# Editing a minibinder against phosphoribosyl-AMP cyclohydrolase

The target was phosphoribosyl-AMP cyclohydrolase from *Sulfurisphaera tokodaii*.

Target sequence: MKLSENEASKLIEKLWFRHTDSTIIAVLQDYKTKEVLMVGHMNREAVFKTLTTGYVHFWSLSRKKLWLKGETSGHFQLVEDFKIDCDGDAMVFLVKSVGPVCHTGNRSCFYRNFSDLI

Starting binder sequence: GFGEVEFSEEDRELERELRRLLRRAKAEGREEEAAKEIARRIRRRFPGEIEKFYEMMYRILEVLQ

All structures and binding outcomes described here were predicted by computation, and none was measured in an experiment.

## Y58S

Y58S, in the binder's third helix, was predicted to weaken binding relative to the baseline, meaning the best design so far and here the starting sequence. The edit traded an aromatic ring for a small polar side chain. Neither design could be placed reliably on the target, so no contact could explain the loss, and Tyr58 stayed.

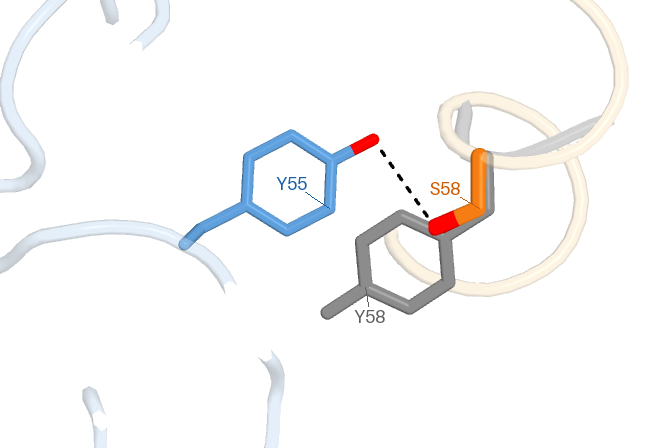
Y58S near target Tyr55, with the old binder overlaid on the new pose, the old side chain in gray, the new one in orange and the target residue in blue. Dashes in these pictures mark polar contacts in a single prediction; the text follows the consensus of the predictions, so the two can differ.

## A39N and Y58T

With A39N in the second helix and Y58T in the third, predicted affinity fell. Asparagine and threonine both tend to disfavor helices, which may have contributed, but the binding mode remained uncertain and the effects could not be separated. Both edits were dropped.

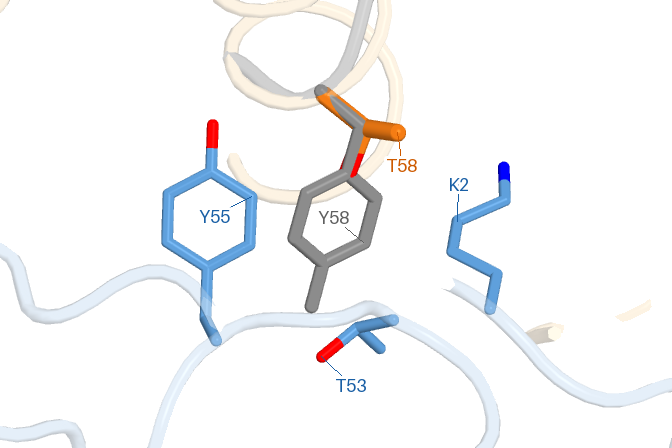
Y58T with target Lys2, Thr53 and Tyr55, the old binder overlaid on the new pose.

## L61F

L61F put an aromatic ring in place of a branched aliphatic side chain in the third helix, and the modelled interface deteriorated. Without a dependable arrangement of the two chains, the cause was unclear. The baseline kept Leu61.

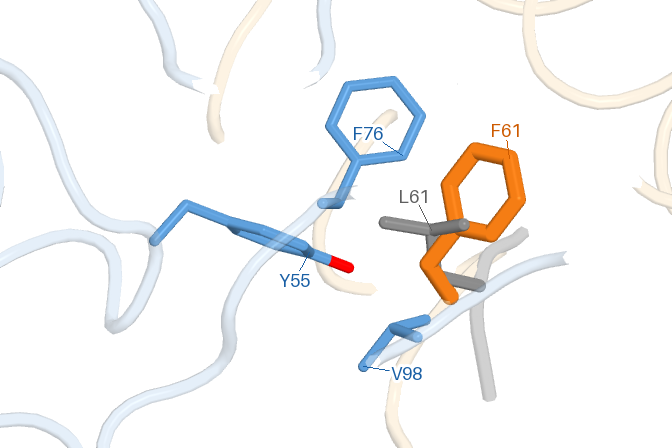
L61F with target Tyr55, Phe76 and Val98, the old binder overlaid on the new pose.

## A39H and L61W

Together, A39H and L61W were predicted to weaken binding. Each introduced a ring and added bulk, but the model was too uncertain to show whether either caused crowding. Neither was retained.

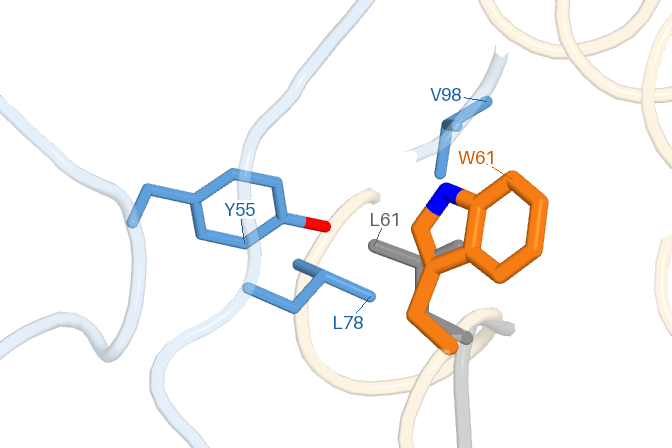
L61W with target Tyr55, Leu78 and Val98, the old binder overlaid on the new pose.

## Y54H

Y54H, in the third helix, left predicted affinity about the same. The smaller, more polar ring did no more than tyrosine to define where the binder sat, and the baseline was unchanged.

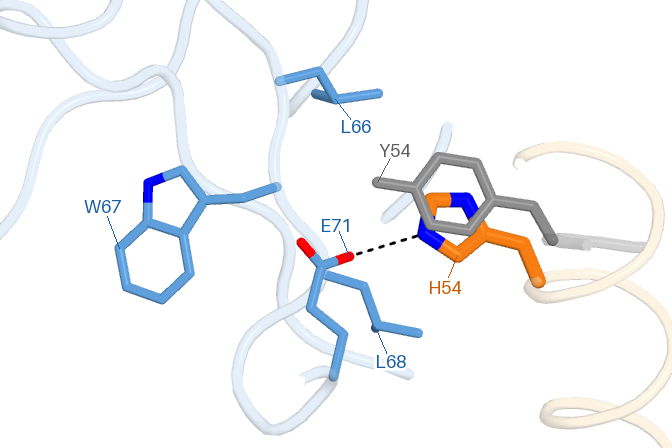
Y54H beside target Leu66, Trp67, Leu68 and Glu71.

## R43G

Predicted affinity fell with R43G, in the second helix. Glycine removed a long, positively charged side chain and may have loosened the helix, although there were no trustworthy contacts to compare. Arg43 remained.

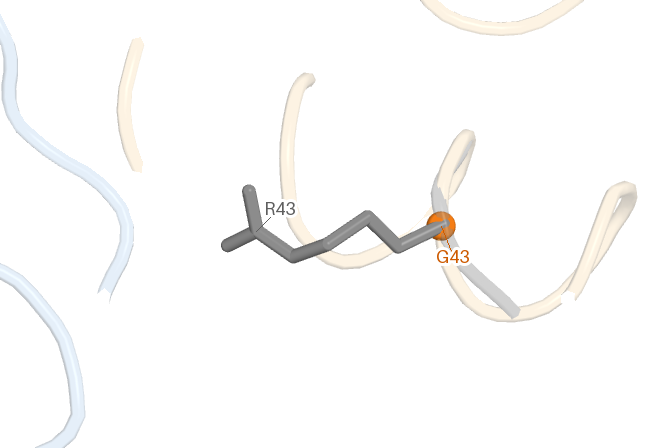
R43G, with the old binder overlaid on the new pose and no target residue close enough to draw.

## L61M

L61M was predicted to weaken binding and was discarded. Methionine is hydrophobic and close to leucine in volume, but unbranched and more flexible. Shape may therefore have mattered here, a tentative inference while the binder's placement was unresolved.

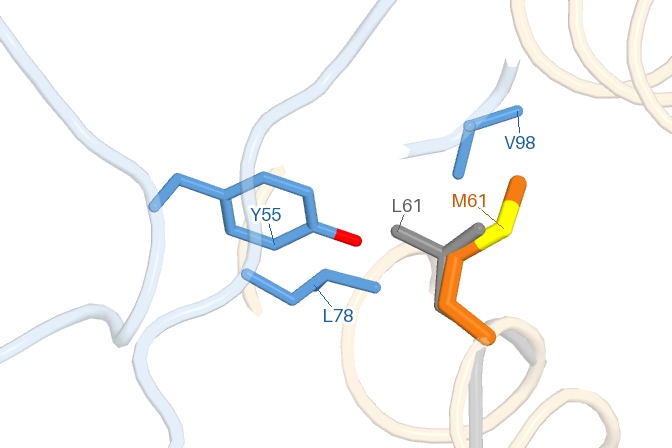
L61M with target Tyr55, Leu78 and Val98, the old binder overlaid on the new pose.

## Y54W

With Y54W, the modelled interface improved, and the variant became the baseline. The binder now took up a well-defined position. Its Trp54 lay against target Lys49, Leu66, Trp67 and Leu68 and formed a hydrogen bond to target Glu71.

Tryptophan offers a broad nonpolar face, suited to leucines and the hydrocarbon stem of lysine, together with a ring NH that can donate a hydrogen bond. Tyrosine and histidine can also donate, so the advantage probably came from the size and geometry of the indole.

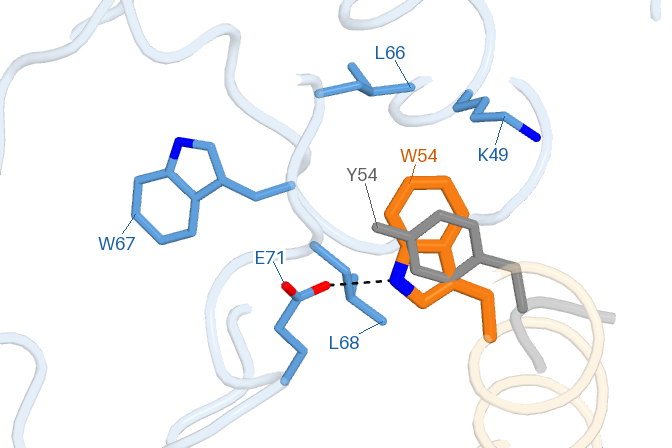
Y54W among target Lys49, Leu66, Trp67, Leu68 and Glu71.

## R43N and L61W

Combining R43N with L61W made predicted affinity fall sharply. In the baseline, binder Arg43 formed a hydrogen bond to the backbone of target Glu71. Binder Leu61 rested against target Tyr55 and Phe76, with a backbone hydrogen bond to that tyrosine.

The variant no longer had a reliable placement and was rejected. Asparagine may have been too short to reach and tryptophan too large to fit, but their shares in the loss were unknown.

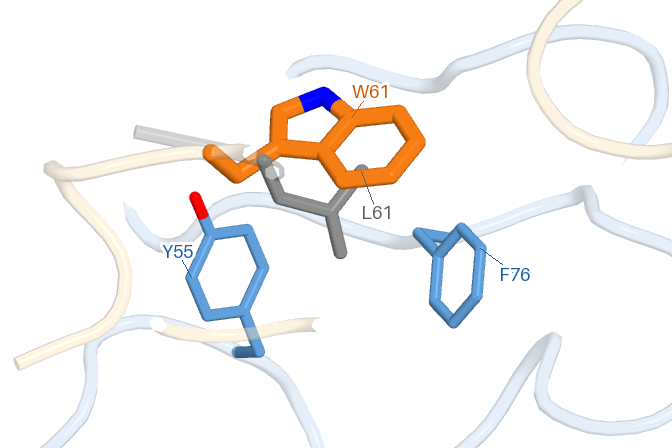
L61W with target Tyr55 and Phe76, the variant overlaid on the earlier design's pose.

## A39V

A39V was predicted to strengthen binding greatly. Binder Ala39 had only grazed target Glu71, whereas Val39 reached from the second helix to target Thr72 and Phe76. Its added methyl groups plausibly filled space beside the threonine methyl and the phenyl ring.

The effects extended along the binder. Its Lys36 gained contact with target His75, while its Gln65 met target Lys2 and exchanged a hydrogen bond to target Tyr55 for one to the backbone of target Thr53. Val39 joined Trp54 in the baseline.

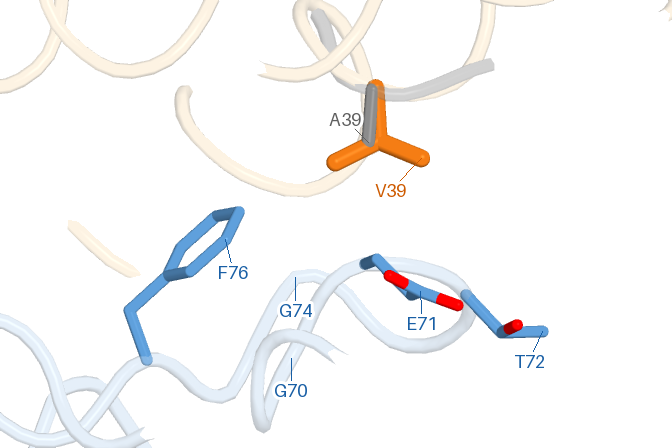
A39V beside target Gly70, Glu71, Thr72, Gly74 and Phe76.

## L61W

When L61W was made alone, the modelled interface deteriorated severely. Binder Leu61 had fitted against target Tyr55 and Phe76, but with tryptophan the whole binding mode became uncertain, and the edit was dropped. Since phenylalanine and methionine had also fared worse, this aromatic patch appeared to prefer leucine's compact, branched shape.

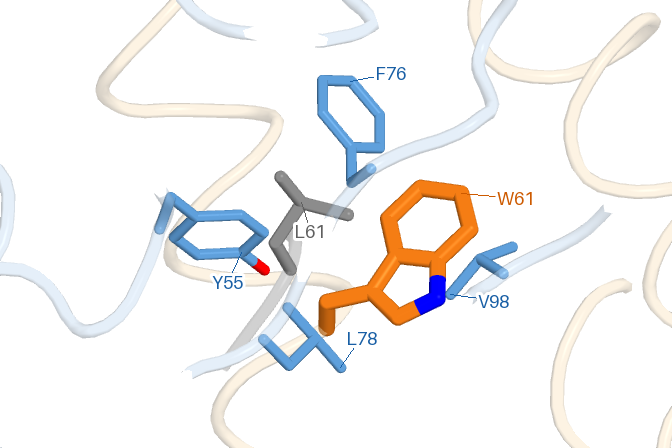
L61W beside target Tyr55, Phe76, Leu78 and Val98.

## A35I

Predicted affinity fell steeply with A35I, in the second helix. Binder Ala35 sat against target Gly74 and Phe76, and isoleucine kept those neighbors while also reaching target Val98. Elsewhere, binder Trp54 gained target His57, but binder Val39 lost target Thr72. Binder Gln65 gave up target Lys2 and Thr53 and returned to its hydrogen bond with target Tyr55.

Much of the rearrangement that accompanied A39V was thus undone. An alanine facing a glycine lets two backbones approach closely, and the larger side chain probably disturbed that fit. Ala35 was kept.

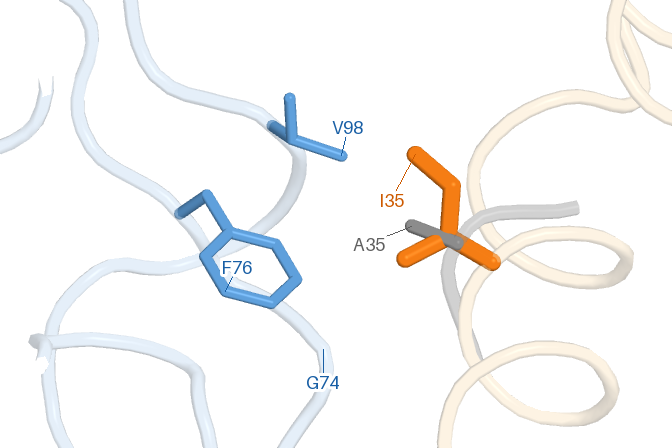
A35I beside target Gly74, Phe76 and Val98.

## R43Q and M57L

The pairing of R43Q with M57L was predicted to weaken binding markedly. The baseline had used Arg43 to bond with the backbone of target Glu71, and Met57, in the third helix, to cover target Phe76. The variant could not be positioned with confidence. Both replacements shortened the side chain, and glutamine also removed a charge, so either could have been responsible. Neither went forward.

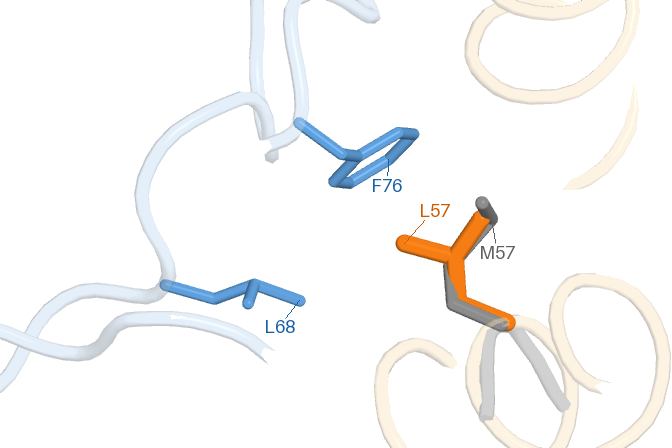
M57L beside target Leu68 and Phe76.

## R43H and W54N

With R43H and W54N, the modelled interface deteriorated greatly. Binder His43 preserved the hydrogen bond to the backbone of target Glu71. Binder Asn54, however, only brushed target Leu68, forfeiting tryptophan's broad contact surface and its hydrogen bond. This pointed to W54N as the likelier cause, although a cost from R43H could not be excluded. The baseline stood.

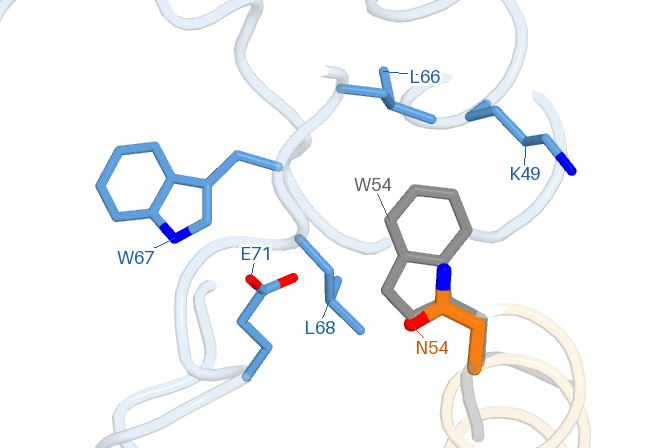
W54N among target Lys49, Leu66, Trp67, Leu68 and Glu71.

## I50H

Predicted affinity was essentially unchanged by I50H, in the third helix. Isoleucine and histidine each made only glancing contact with target Glu71, consistent with a position on the rim of the interface. Binder Trp54 gained close contact with target His57 and Glu71 without evident net benefit, and the edit was not adopted.

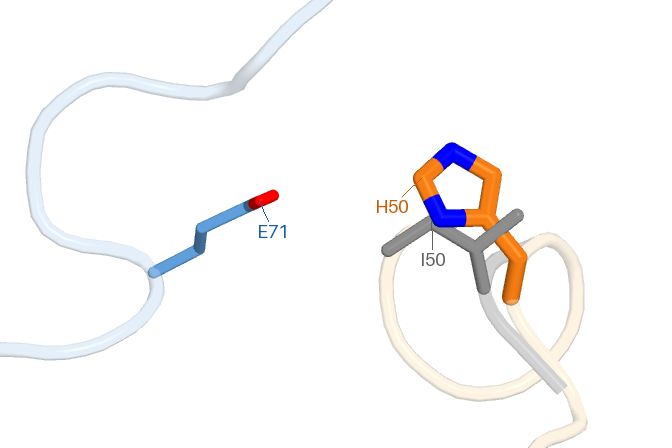
I50H near target Glu71.

## L64M and Q65F

L64M and Q65F, at the binder's C-terminal end, brought a large fall in predicted affinity. Binder Leu64 had skimmed target Tyr55, Leu78 and Val98, whereas Met64 settled against target Phe76. Binder Phe65 kept glutamine's contacts with target Tyr55 and Leu78 and added Val98, but lost target Lys2 and the hydrogen bond to the backbone of target Thr53.

Farther away, binder Glu32 gained target Val98 while losing its contact and hydrogen bond with target His75, and binder Arg43 lost its bond to the backbone of target Glu71. The new nonpolar contacts apparently did not repay the lost polar ones. Neither edit could be blamed individually, and both were discarded.

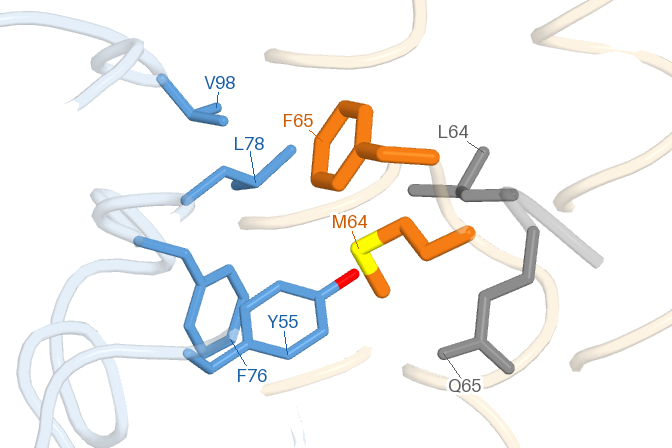
Q65F and L64M with target Tyr55, Phe76, Leu78 and Val98, the old binder overlaid on the new pose.

## I42L and I50Q

Predicted affinity rose with I42L in the second helix and I50Q in the third, and both were carried forward. Binder position 42 had no persistent contact with the target before or after, and Gln50 lacked even isoleucine's marginal approach to target Glu71.

Elsewhere, binder Val39 gained contact with target Glu71, and binder Trp54 with target His57 and Glu71. The Trp54 gains had also appeared with I50H, so they were unlikely to be the whole explanation. Leucine and glutamine both suit helices better than isoleucine and may have subtly adjusted the scaffold, but the contacts did not establish a cause or show which edit mattered.

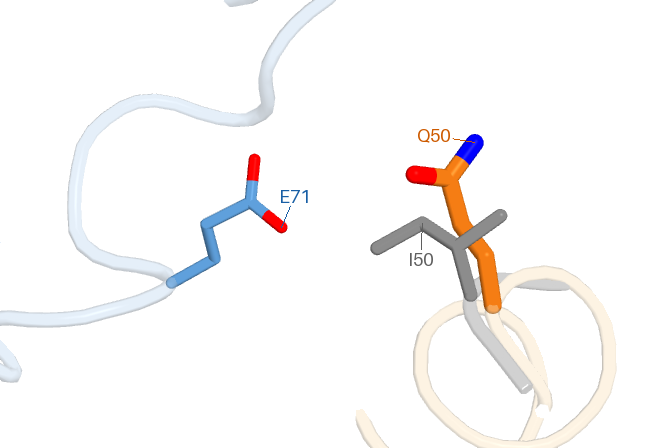
I50Q near target Glu71.

## The resulting design

The best design overall carried A39V, I42L, I50Q and Y54W. It was predicted to bind far better than the starting sequence, with a confidently modelled interface.

Final binder sequence: GFGEVEFSEEDRELERELRRLLRRAKAEGREEEAAKEIVRRLRRRFPGEQEKFWEMMYRILEVLQ

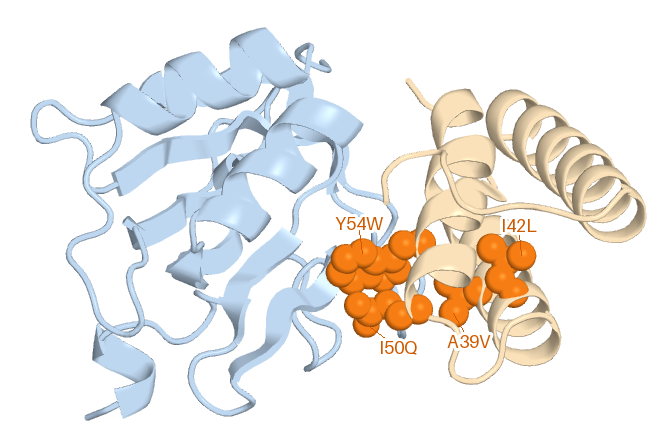
The whole final complex, with the target in pale blue, the binder in pale orange and the side chains that differ from the start as orange spheres.

## What the predictions favored

The predictions favored a large aromatic hydrogen-bond donor, tryptophan, at binder position 54, lying against target Lys49, His57, Leu66, Trp67 and Leu68 and bonding to Glu71. Around target Phe76 they favored closely fitted nonpolar binder residues: a small Ala35, a branched Val39, a flexible Met57 and a compact Leu61. Of the adopted edits, only Y54W and A39V were shown to help individually. Leu42 and Gln50 helped as a pair, apparently indirectly.

Polar interactions surrounded this core in the final model. Binder Arg43 formed a salt bridge with target Glu71 and a hydrogen bond to its backbone. Binder Glu32, Tyr58 and Gln65 bonded to target His75, His57 and the Thr53 backbone, respectively. Other contacts were never tested by an edit, including binder Glu62 paired with target Lys2, binder Phe53 against target Glu71, and binder Phe2 against target Glu5 and Phe48.

The predictions disfavored isoleucine's bulk at binder position 35, aromatic residues or methionine at 61, serine at 58 and glycine at 43. On the less direct evidence of paired edits, they also argued against shrinking Trp54 to asparagine and against trading the binder's polar terminal glutamine for a hydrophobic ring.